# Mutations in a minibinder against Acidothermus TLP18.3

The target was the TLP18.3, Psb32 and MOLO-1 founding protein of phosphatase from Acidothermus, possibly a single domain of it.

Target sequence: MPGGESGGIVALSARGGVASPPRSGPLTPREADVIRQALAAAREETGLWFSAFIGPLGGDVRREARRLHAALGERAEHAVLVVIEPEARAVEIVTGRAARRRLDDQAAALAAVSMATMLGGGDLVGALVQGLRMLAEAAARPPVPGQAQR

Starting binder sequence: MEEEVEEIEIDPDLSPEEFREIAKRALLKAILKYLSRFPDKRKAIGVKLGGNGELDAVLEDQETGDYIEFRLRRRGNILVIRVYISEEFRRLAA

Folding the sequences together gives this model.
Amino acid sequence: MPGGESGGIVALSARGGVASPPRSGPLTPREADVIRQALAAAREETGLWFSAFIGPLGGDVRREARRLHAALGERAEHAVLVVIEPEARAVEIVTGRAARRRLDDQAAALAAVSMATMLGGGDLVGALVQGLRMLAEAAARPPVPGQAQR
Amino acid sequence: MEEEVEEIEIDPDLSPEEFREIAKRALLKAILKYLSRFPDKRKAIGVKLGGNGELDAVLEDQETGDYIEFRLRRRGNILVIRVYISEEFRRLAA
Repeated sequence: MPGGESGGIVALSARGGVASPPRSGPLTPREADVIRQALAAAREETGLWFSAFIGPLGGDVRREARRLHAALGERAEHAVLVVIEPEARAVEIVTGRAARRRLDDQAAALAAVSMATMLGGGDLVGALVQGLRMLAEAAARPPVPGQAQR
Repeated sequence: MEEEVEEIEIDPDLSPEEFREIAKRALLKAILKYLSRFPDKRKAIGVKLGGNGELDAVLEDQETGDYIEFRLRRRGNILVIRVYISEEFRRLAA
């Protein structure tokens, strides 16, 4: 596994303009590493560019997610972006045009609903890890029925 | 513009976990119903869980910003899902 330096974006913004104490941010360094590893695994398994952005976002999550997805530039077409605003228990998934051929709207909806309900229980890292696993498995699945083939 | 979708009778004695699972499945079913009507539109999907177990979901056309919004609420022993559809999204469903 490469070190995940600039792989998937665990592009975390510590709001406030001043360095916050580690516990006032959305993730500890260890939590960020867990998510970065999940993003790298999803990318390795599928060939798609998985990115995550965890708030606070300071605005409309849907609009911010579209902006963040567009900011991926040439990768956007093959990207799956997950944006989470933890305080609002909100999840947004944006899939690029080419990525959507591998990951249909049904799988994205299932992941989004599952993650949102896990955020309700306060498990941000678990929600992201499980959601990314769900998305990666759906995108990596051979033509249905995958269960008949293993 | 609002389009009332359905009311689902539920057991009033559900545990919080049972309610959450039923609500999750009902919301997903509603979402998939509308997704099947617009298979060729690119959609971003957002989901939000409110403090009282409310669930909101939004499907948005990434090119136009038109949307379908789902609001799931519990009213006693009835689960209510309301659907709000932008006018442009509705015309494309015809």

All structures and outcomes described here were computed, with each predicted interface scored rather than measured.

## The binder's first helix and second strand

The first variant carried p.Leu32Arg and p.Val47Gly, and computed binding fell sharply from that of the starting design, which remained the running best. Binder Val47 had formed backbone hydrogen bonds with target Val91 while its side chain rested on target Ala112, Val113 and Ala116. Glycine kept almost none of this, and binder Arg42 also lost its hydrogen bond to target Thr95. The new Arg32 still met target Gln106, so the likelier cause was glycine, which leaves hydrophobic space empty and makes a strand more flexible.

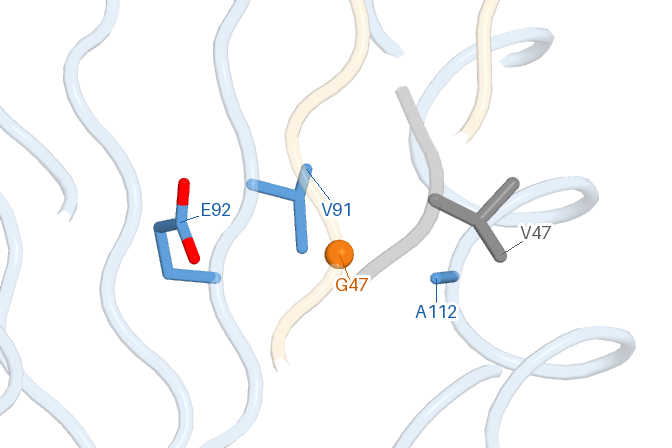
The p.Val47Gly site with target Val91, Glu92 and Ala112, the old binder laid onto the new pose; in close-ups, old side chains are gray, new ones orange and target residues blue. Dashes in these pictures mark polar contacts in a single prediction; a bond that most other predictions lack is treated as absent in the text.

With p.Leu32Tyr and p.Ala44Ser, the binder was more likely to bind, by the model, and this variant became the running best. Binder Ala44 had only grazed the target's strand, whereas serine hydrogen-bonded to target Glu92 and lay against Val94. A small hydroxyl suits such a spot beside a carboxylate. Binder Tyr32 kept leucine's contact with target Gln106, although the share of each mutation in the gain was not separated.

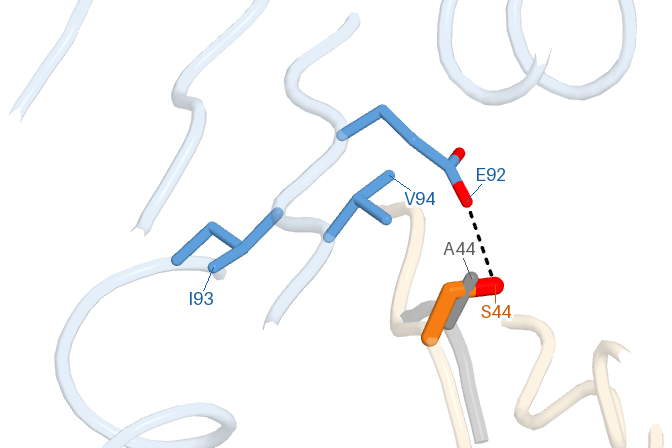
The p.Ala44Ser site beside target Glu92, Ile93 and Val94.

The pair p.Leu27Glu and p.Leu55Ile left computed binding essentially unchanged and was not kept. The binder's helical Leu27 had touched target Val113, and Leu55, on its third strand, had touched target Thr117. Neither replacement held a steady contact, suggesting that both interactions were peripheral.

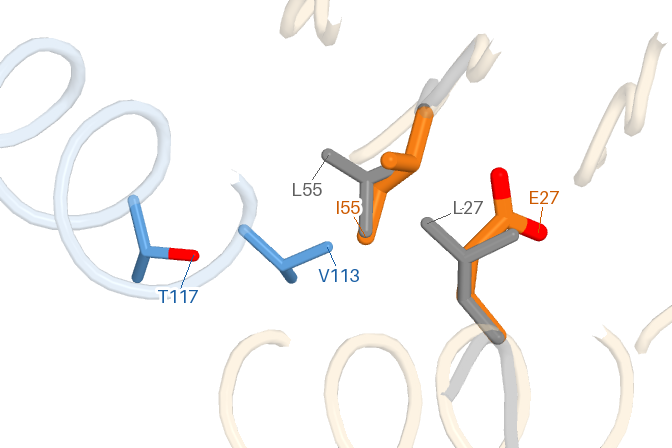
The p.Leu27Glu and p.Leu55Ile sites with target Val113 and Thr117.

## The paired strands and their surroundings

A variant combining p.Gly46Leu and p.Glu60Val was about level with the running best by the score and was set aside. Leucine on the binder's second strand reached target Val61 and Glu92, where glycine had made little contact. On the third strand, valine still touched target Arg62 but gave up glutamate's salt bridges to target Arg62 and Arg66. Added packing may have offset the lost charge pairing, or neither may have mattered much.

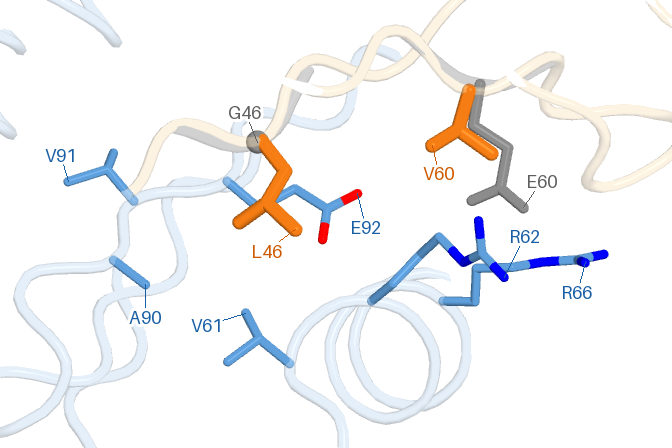
The p.Gly46Leu and p.Glu60Val sites with target Val61, Arg62, Arg66, Ala90, Val91 and Glu92.

Introducing p.Tyr32Ala and p.Gln62Pro was computed to be neutral, so neither was retained. Alanine nearly abandoned target Gln106, while proline, replacing a loosely engaged binder loop residue, settled against target Arg100. Binder Ser44 lost its hydrogen bond to target Glu92, and binder Ile31 and Lys43 gained contacts. Neither the aromatic ring nor the serine's bond appeared indispensable in this setting.

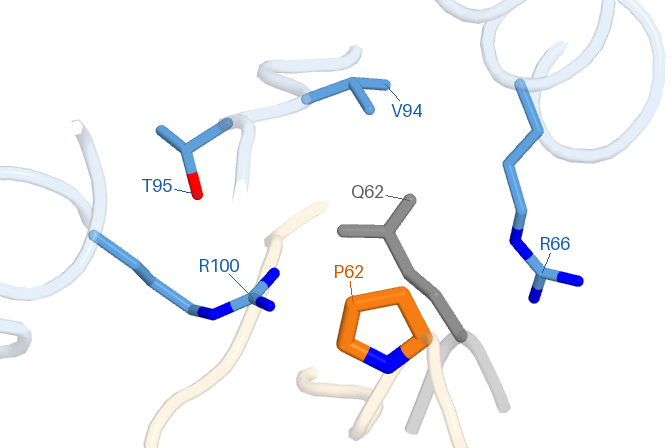
The p.Gln62Pro site with target Arg66, Val94, Thr95 and Arg100.

The mutations p.Tyr32Lys and p.Lys48Arg made the binder about as likely to bind, by the model, and the running best stood. Binder Lys32 lay against target Gln106 as tyrosine had, while Arg48 only skimmed the target Ala90 on which lysine had rested. Binder Arg42 took over from Lys43 in pairing with target Asp105, an exchange that may have helped preserve the interface.

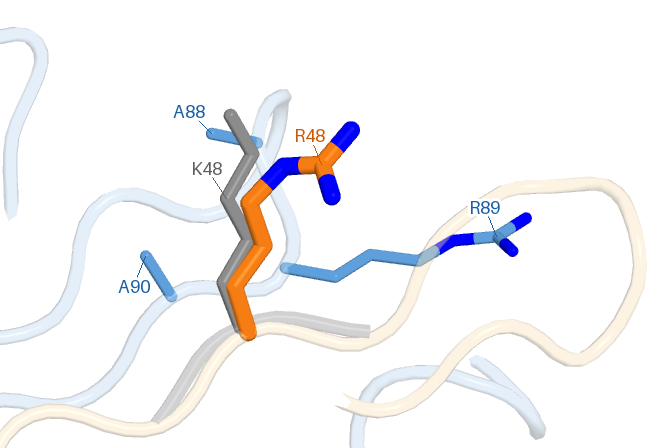
The p.Lys48Arg site near target Ala88, Arg89 and Ala90.

The variant with p.Val47Leu and p.Leu55Gln was far inferior by the score and was discarded. Binder Leu47 kept all of valine's partners, but nearby binder Leu49 lost its packing on target Arg89, and Gly50 lost its hydrogen bond to that residue. Binder Gln55 let go of target Thr117, a loss already tolerated with isoleucine. Position 47 was therefore suspect: compact, beta-branched valine may fit between the target's strand and helix better than either glycine or leucine. A destabilizing effect of glutamine on the binder could not be excluded.

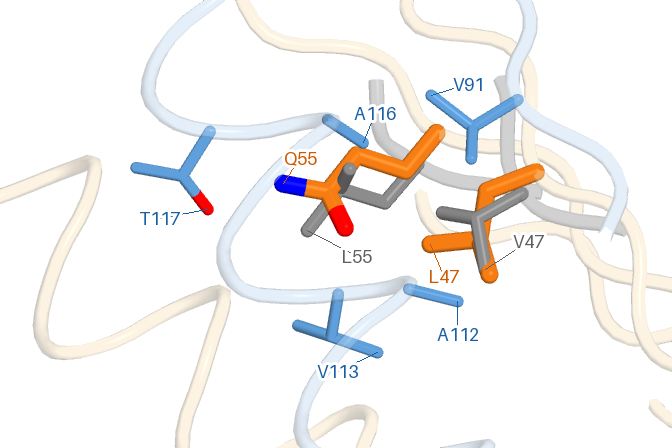
The p.Val47Leu and p.Leu55Gln sites with target Val91, Ala112, Val113, Ala116 and Thr117.

Computed binding went up with p.Lys43Phe and p.Leu49Ile, and both were carried forward in a new running best. Binder Lys43 had formed a salt bridge with target Asp105 but sat near the like-charged target Arg100. Phenylalanine removed both charge interactions, still packed on Asp105 and hydrogen-bonded to it through the backbone. Binder Ile49 preserved the strand pairing with target Arg89 and added packing on target Ala116 and Thr117. Relief of repulsion or fuller contact with the helix could have explained the gain.

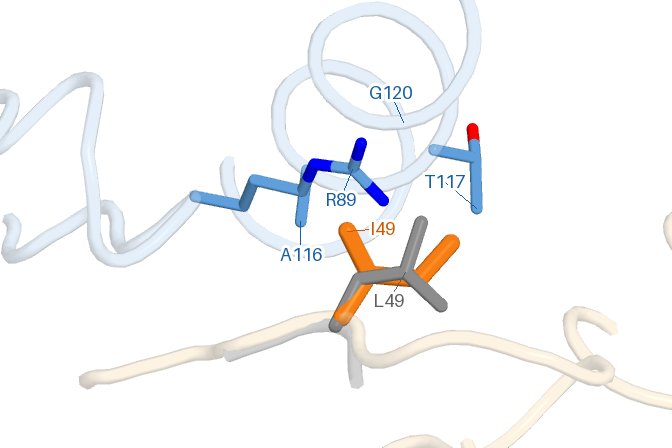
The p.Leu49Ile site with target Arg89, Ala116, Thr117 and Gly120.

## The target's charged and helical surfaces

Together, p.Glu63Lys and p.Gly65Ser were computed to be neither favorable nor unfavorable, and they were dropped. Reversing the charge at binder loop position 63 removed a salt bridge to target Arg97, while Ser65, like glycine, scarcely reached target Arg66. The bridge apparently contributed little, as is common for ion pairs exposed to water.

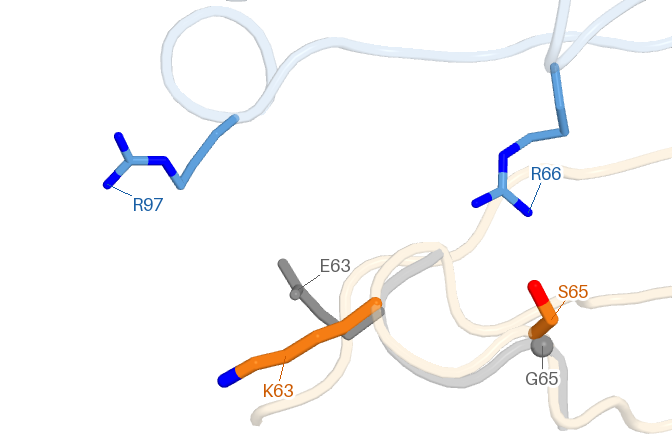
The p.Gly65Ser and p.Glu63Lys sites with target Arg66 and Arg97.

For p.Leu28Trp with p.Asp61His, computed binding held steady, and the running best was unchanged. Tryptophan on the binder's helix kept leucine's contacts with target Ala109 and Leu110, and traded that with Val113 for a hydrogen bond to the backbone of target Gln106. This surface seemed to accept a larger side chain without rewarding it. Binder position 61 remained marginal to target Arg66.

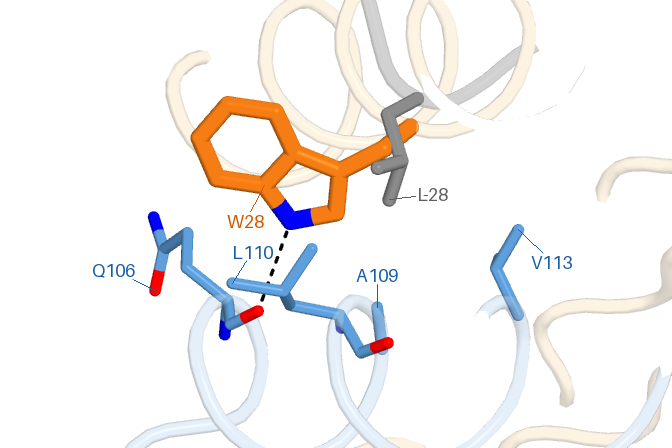
The p.Leu28Trp site with target Gln106, Ala109, Leu110 and Val113.

The combination of p.Leu35Asp and p.Lys48Leu was computed to be strongly unfavorable and was not adopted. Binder Leu35 had covered target Asp105 and Gln106. Aspartate lost the Gln106 contact and placed a negative charge beside Asp105, making repulsion a plausible cause. Binder Leu48 still rested on target Ala90, but binder Ile49 lost touch with target Thr117, so the strand mutation may also have contributed.

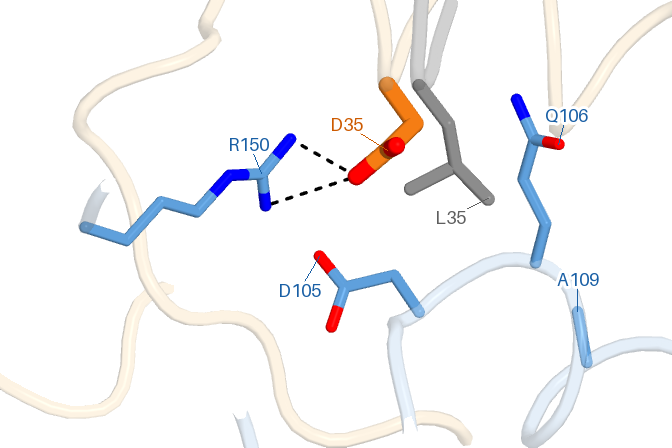
The p.Leu35Asp site with target Asp105, Gln106, Ala109 and Arg150.

A binder bearing p.Ile49Glu and p.Gln62Thr tied approximately with the running best by the score and did not replace it. Binder Glu49 kept the backbone pairing and formed a salt bridge with target Arg89, perhaps compensating for its lost packing on target Thr117. In the binder's loop, Thr62 made a backbone hydrogen bond to target Arg66 in place of glutamine's bond to target Thr95.

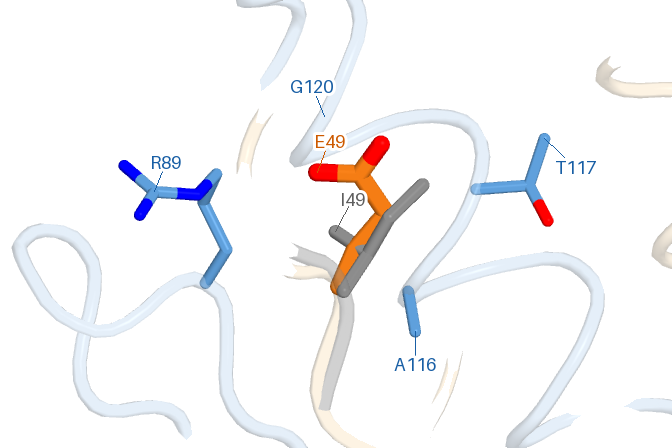
The p.Ile49Glu site with target Arg89, Ala116, Thr117 and Gly120.

After p.Glu60Lys and p.Glu63Arg, computed binding hardly moved, and neither mutation was kept. The binder lost its salt bridges to target Arg62, Arg66 and Arg97, and its Lys60 now sat near the first two of these positive charges. The contacts did not explain this tolerance, although it agreed with the earlier variants at both positions.

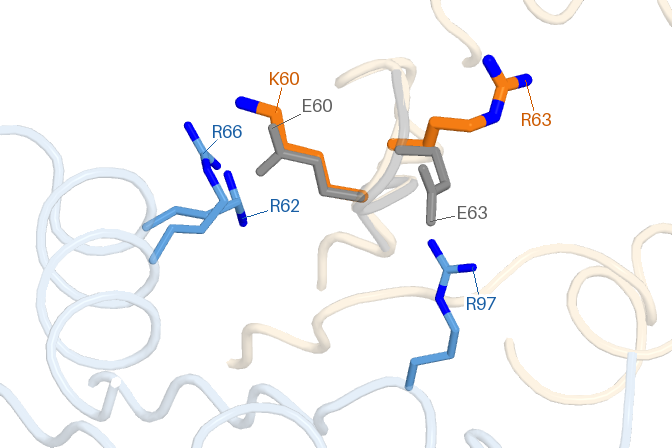
The p.Glu60Lys and p.Glu63Arg sites with target Arg62, Arg66 and Arg97.

## Along the binder's pairing strand

The variant carrying p.Phe43Tyr and p.Gly50Asn was superior by the score and became the running best. Binder Tyr43 made the same contacts with target Asp105 as phenylalanine, with no evident role for its hydroxyl. At the strand's other end, binder Asn50 restored a backbone hydrogen bond to target Arg89, and binder Leu55 again met target Thr117. Replacing a flexible glycine may have steadied this end, though the mutations were not tested separately.

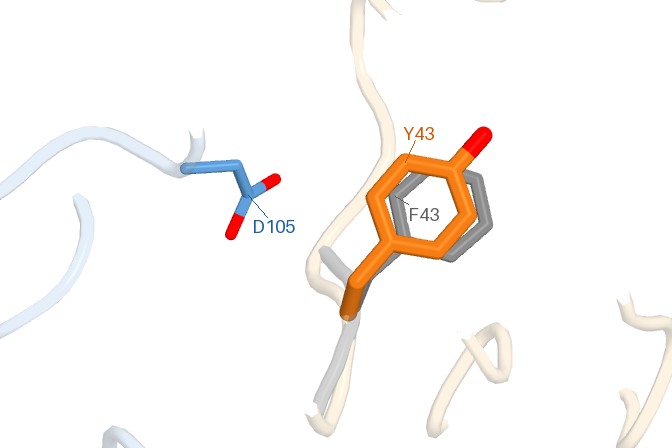
The p.Phe43Tyr site beside target Asp105.

With p.Ile45Lys and p.Asn50Ala, the binder was less likely to bind, by the model, and the pair was rejected. Binder Lys45 retained the backbone pairing with target Ile93 and the packing on target Asp105, Ala108 and Ala109, and added a salt bridge to Asp105. However, binder Tyr43 lost its contacts with that aspartate, and Ala50 lacked the hydrogen bond to target Arg89. The new ion pair may not have repaid these losses or the cost of placing a charge against alanines.

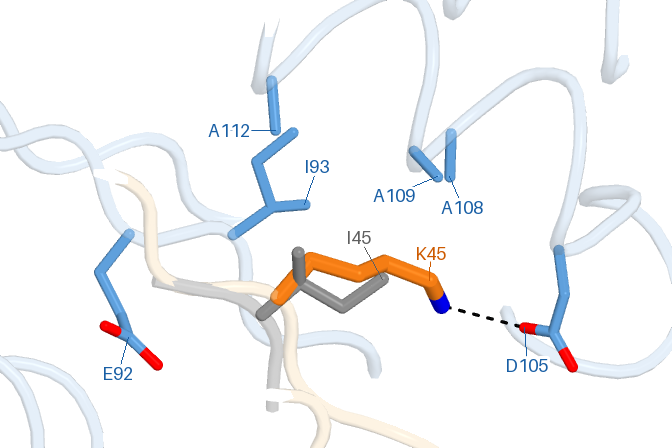
The p.Ile45Lys site with target Glu92, Ile93, Asp105, Ala108, Ala109 and Ala112.

## The complete interface

The overall best design differed from the start by p.Leu32Tyr, p.Lys43Tyr, p.Ala44Ser, p.Leu49Ile and p.Gly50Asn. It was far more likely to bind, by the model, and its interface was predicted with confidence.

Final binder sequence: MEEEVEEIEIDPDLSPEEFREIAKRALLKAIYKYLSRFPDKRYSIGVKINGNGELDAVLEDQETGDYIEFRLRRRGNILVIRVYISEEFRRLAA

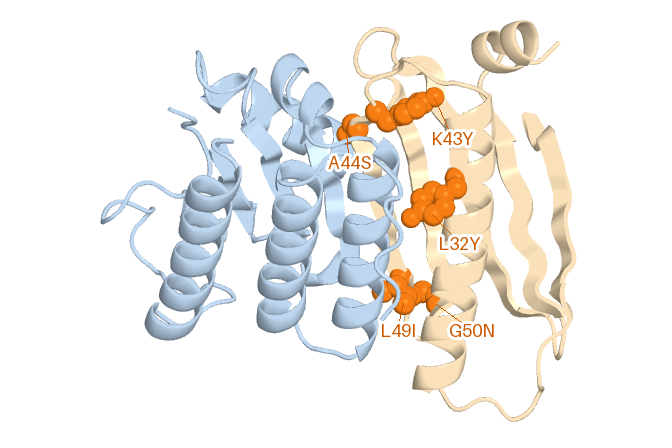
The final complex, with the target in pale blue, the binder in pale orange and side chains that differ from the start as orange spheres.

The predictions favored a binder strand whose positions 45, 47 and 49 paired with target Ile93, Val91 and Arg89 while laying side chains against the adjacent target helix. Beta-branched hydrophobic residues suited these positions: isoleucine at 45, valine at 47 and isoleucine at 49, where glutamate was also tolerated beside target Arg89. The favored flanking residues were an aromatic at binder position 43 against target Asp105, serine at 44 near target Glu92 and asparagine at 50. On the binder's helix, hydrophobic residues at 28 and 35 covered the same target helix, whereas position 32 was permissive. Salt bridges from binder positions 60 and 63 appeared dispensable.

Because mutations always came in pairs, these assignments remained inferences. With that caveat, the predictions favored avoiding glycine or leucine at binder position 47, an acid at 35 beside target Asp105, and lysine at 45 combined with alanine at 50.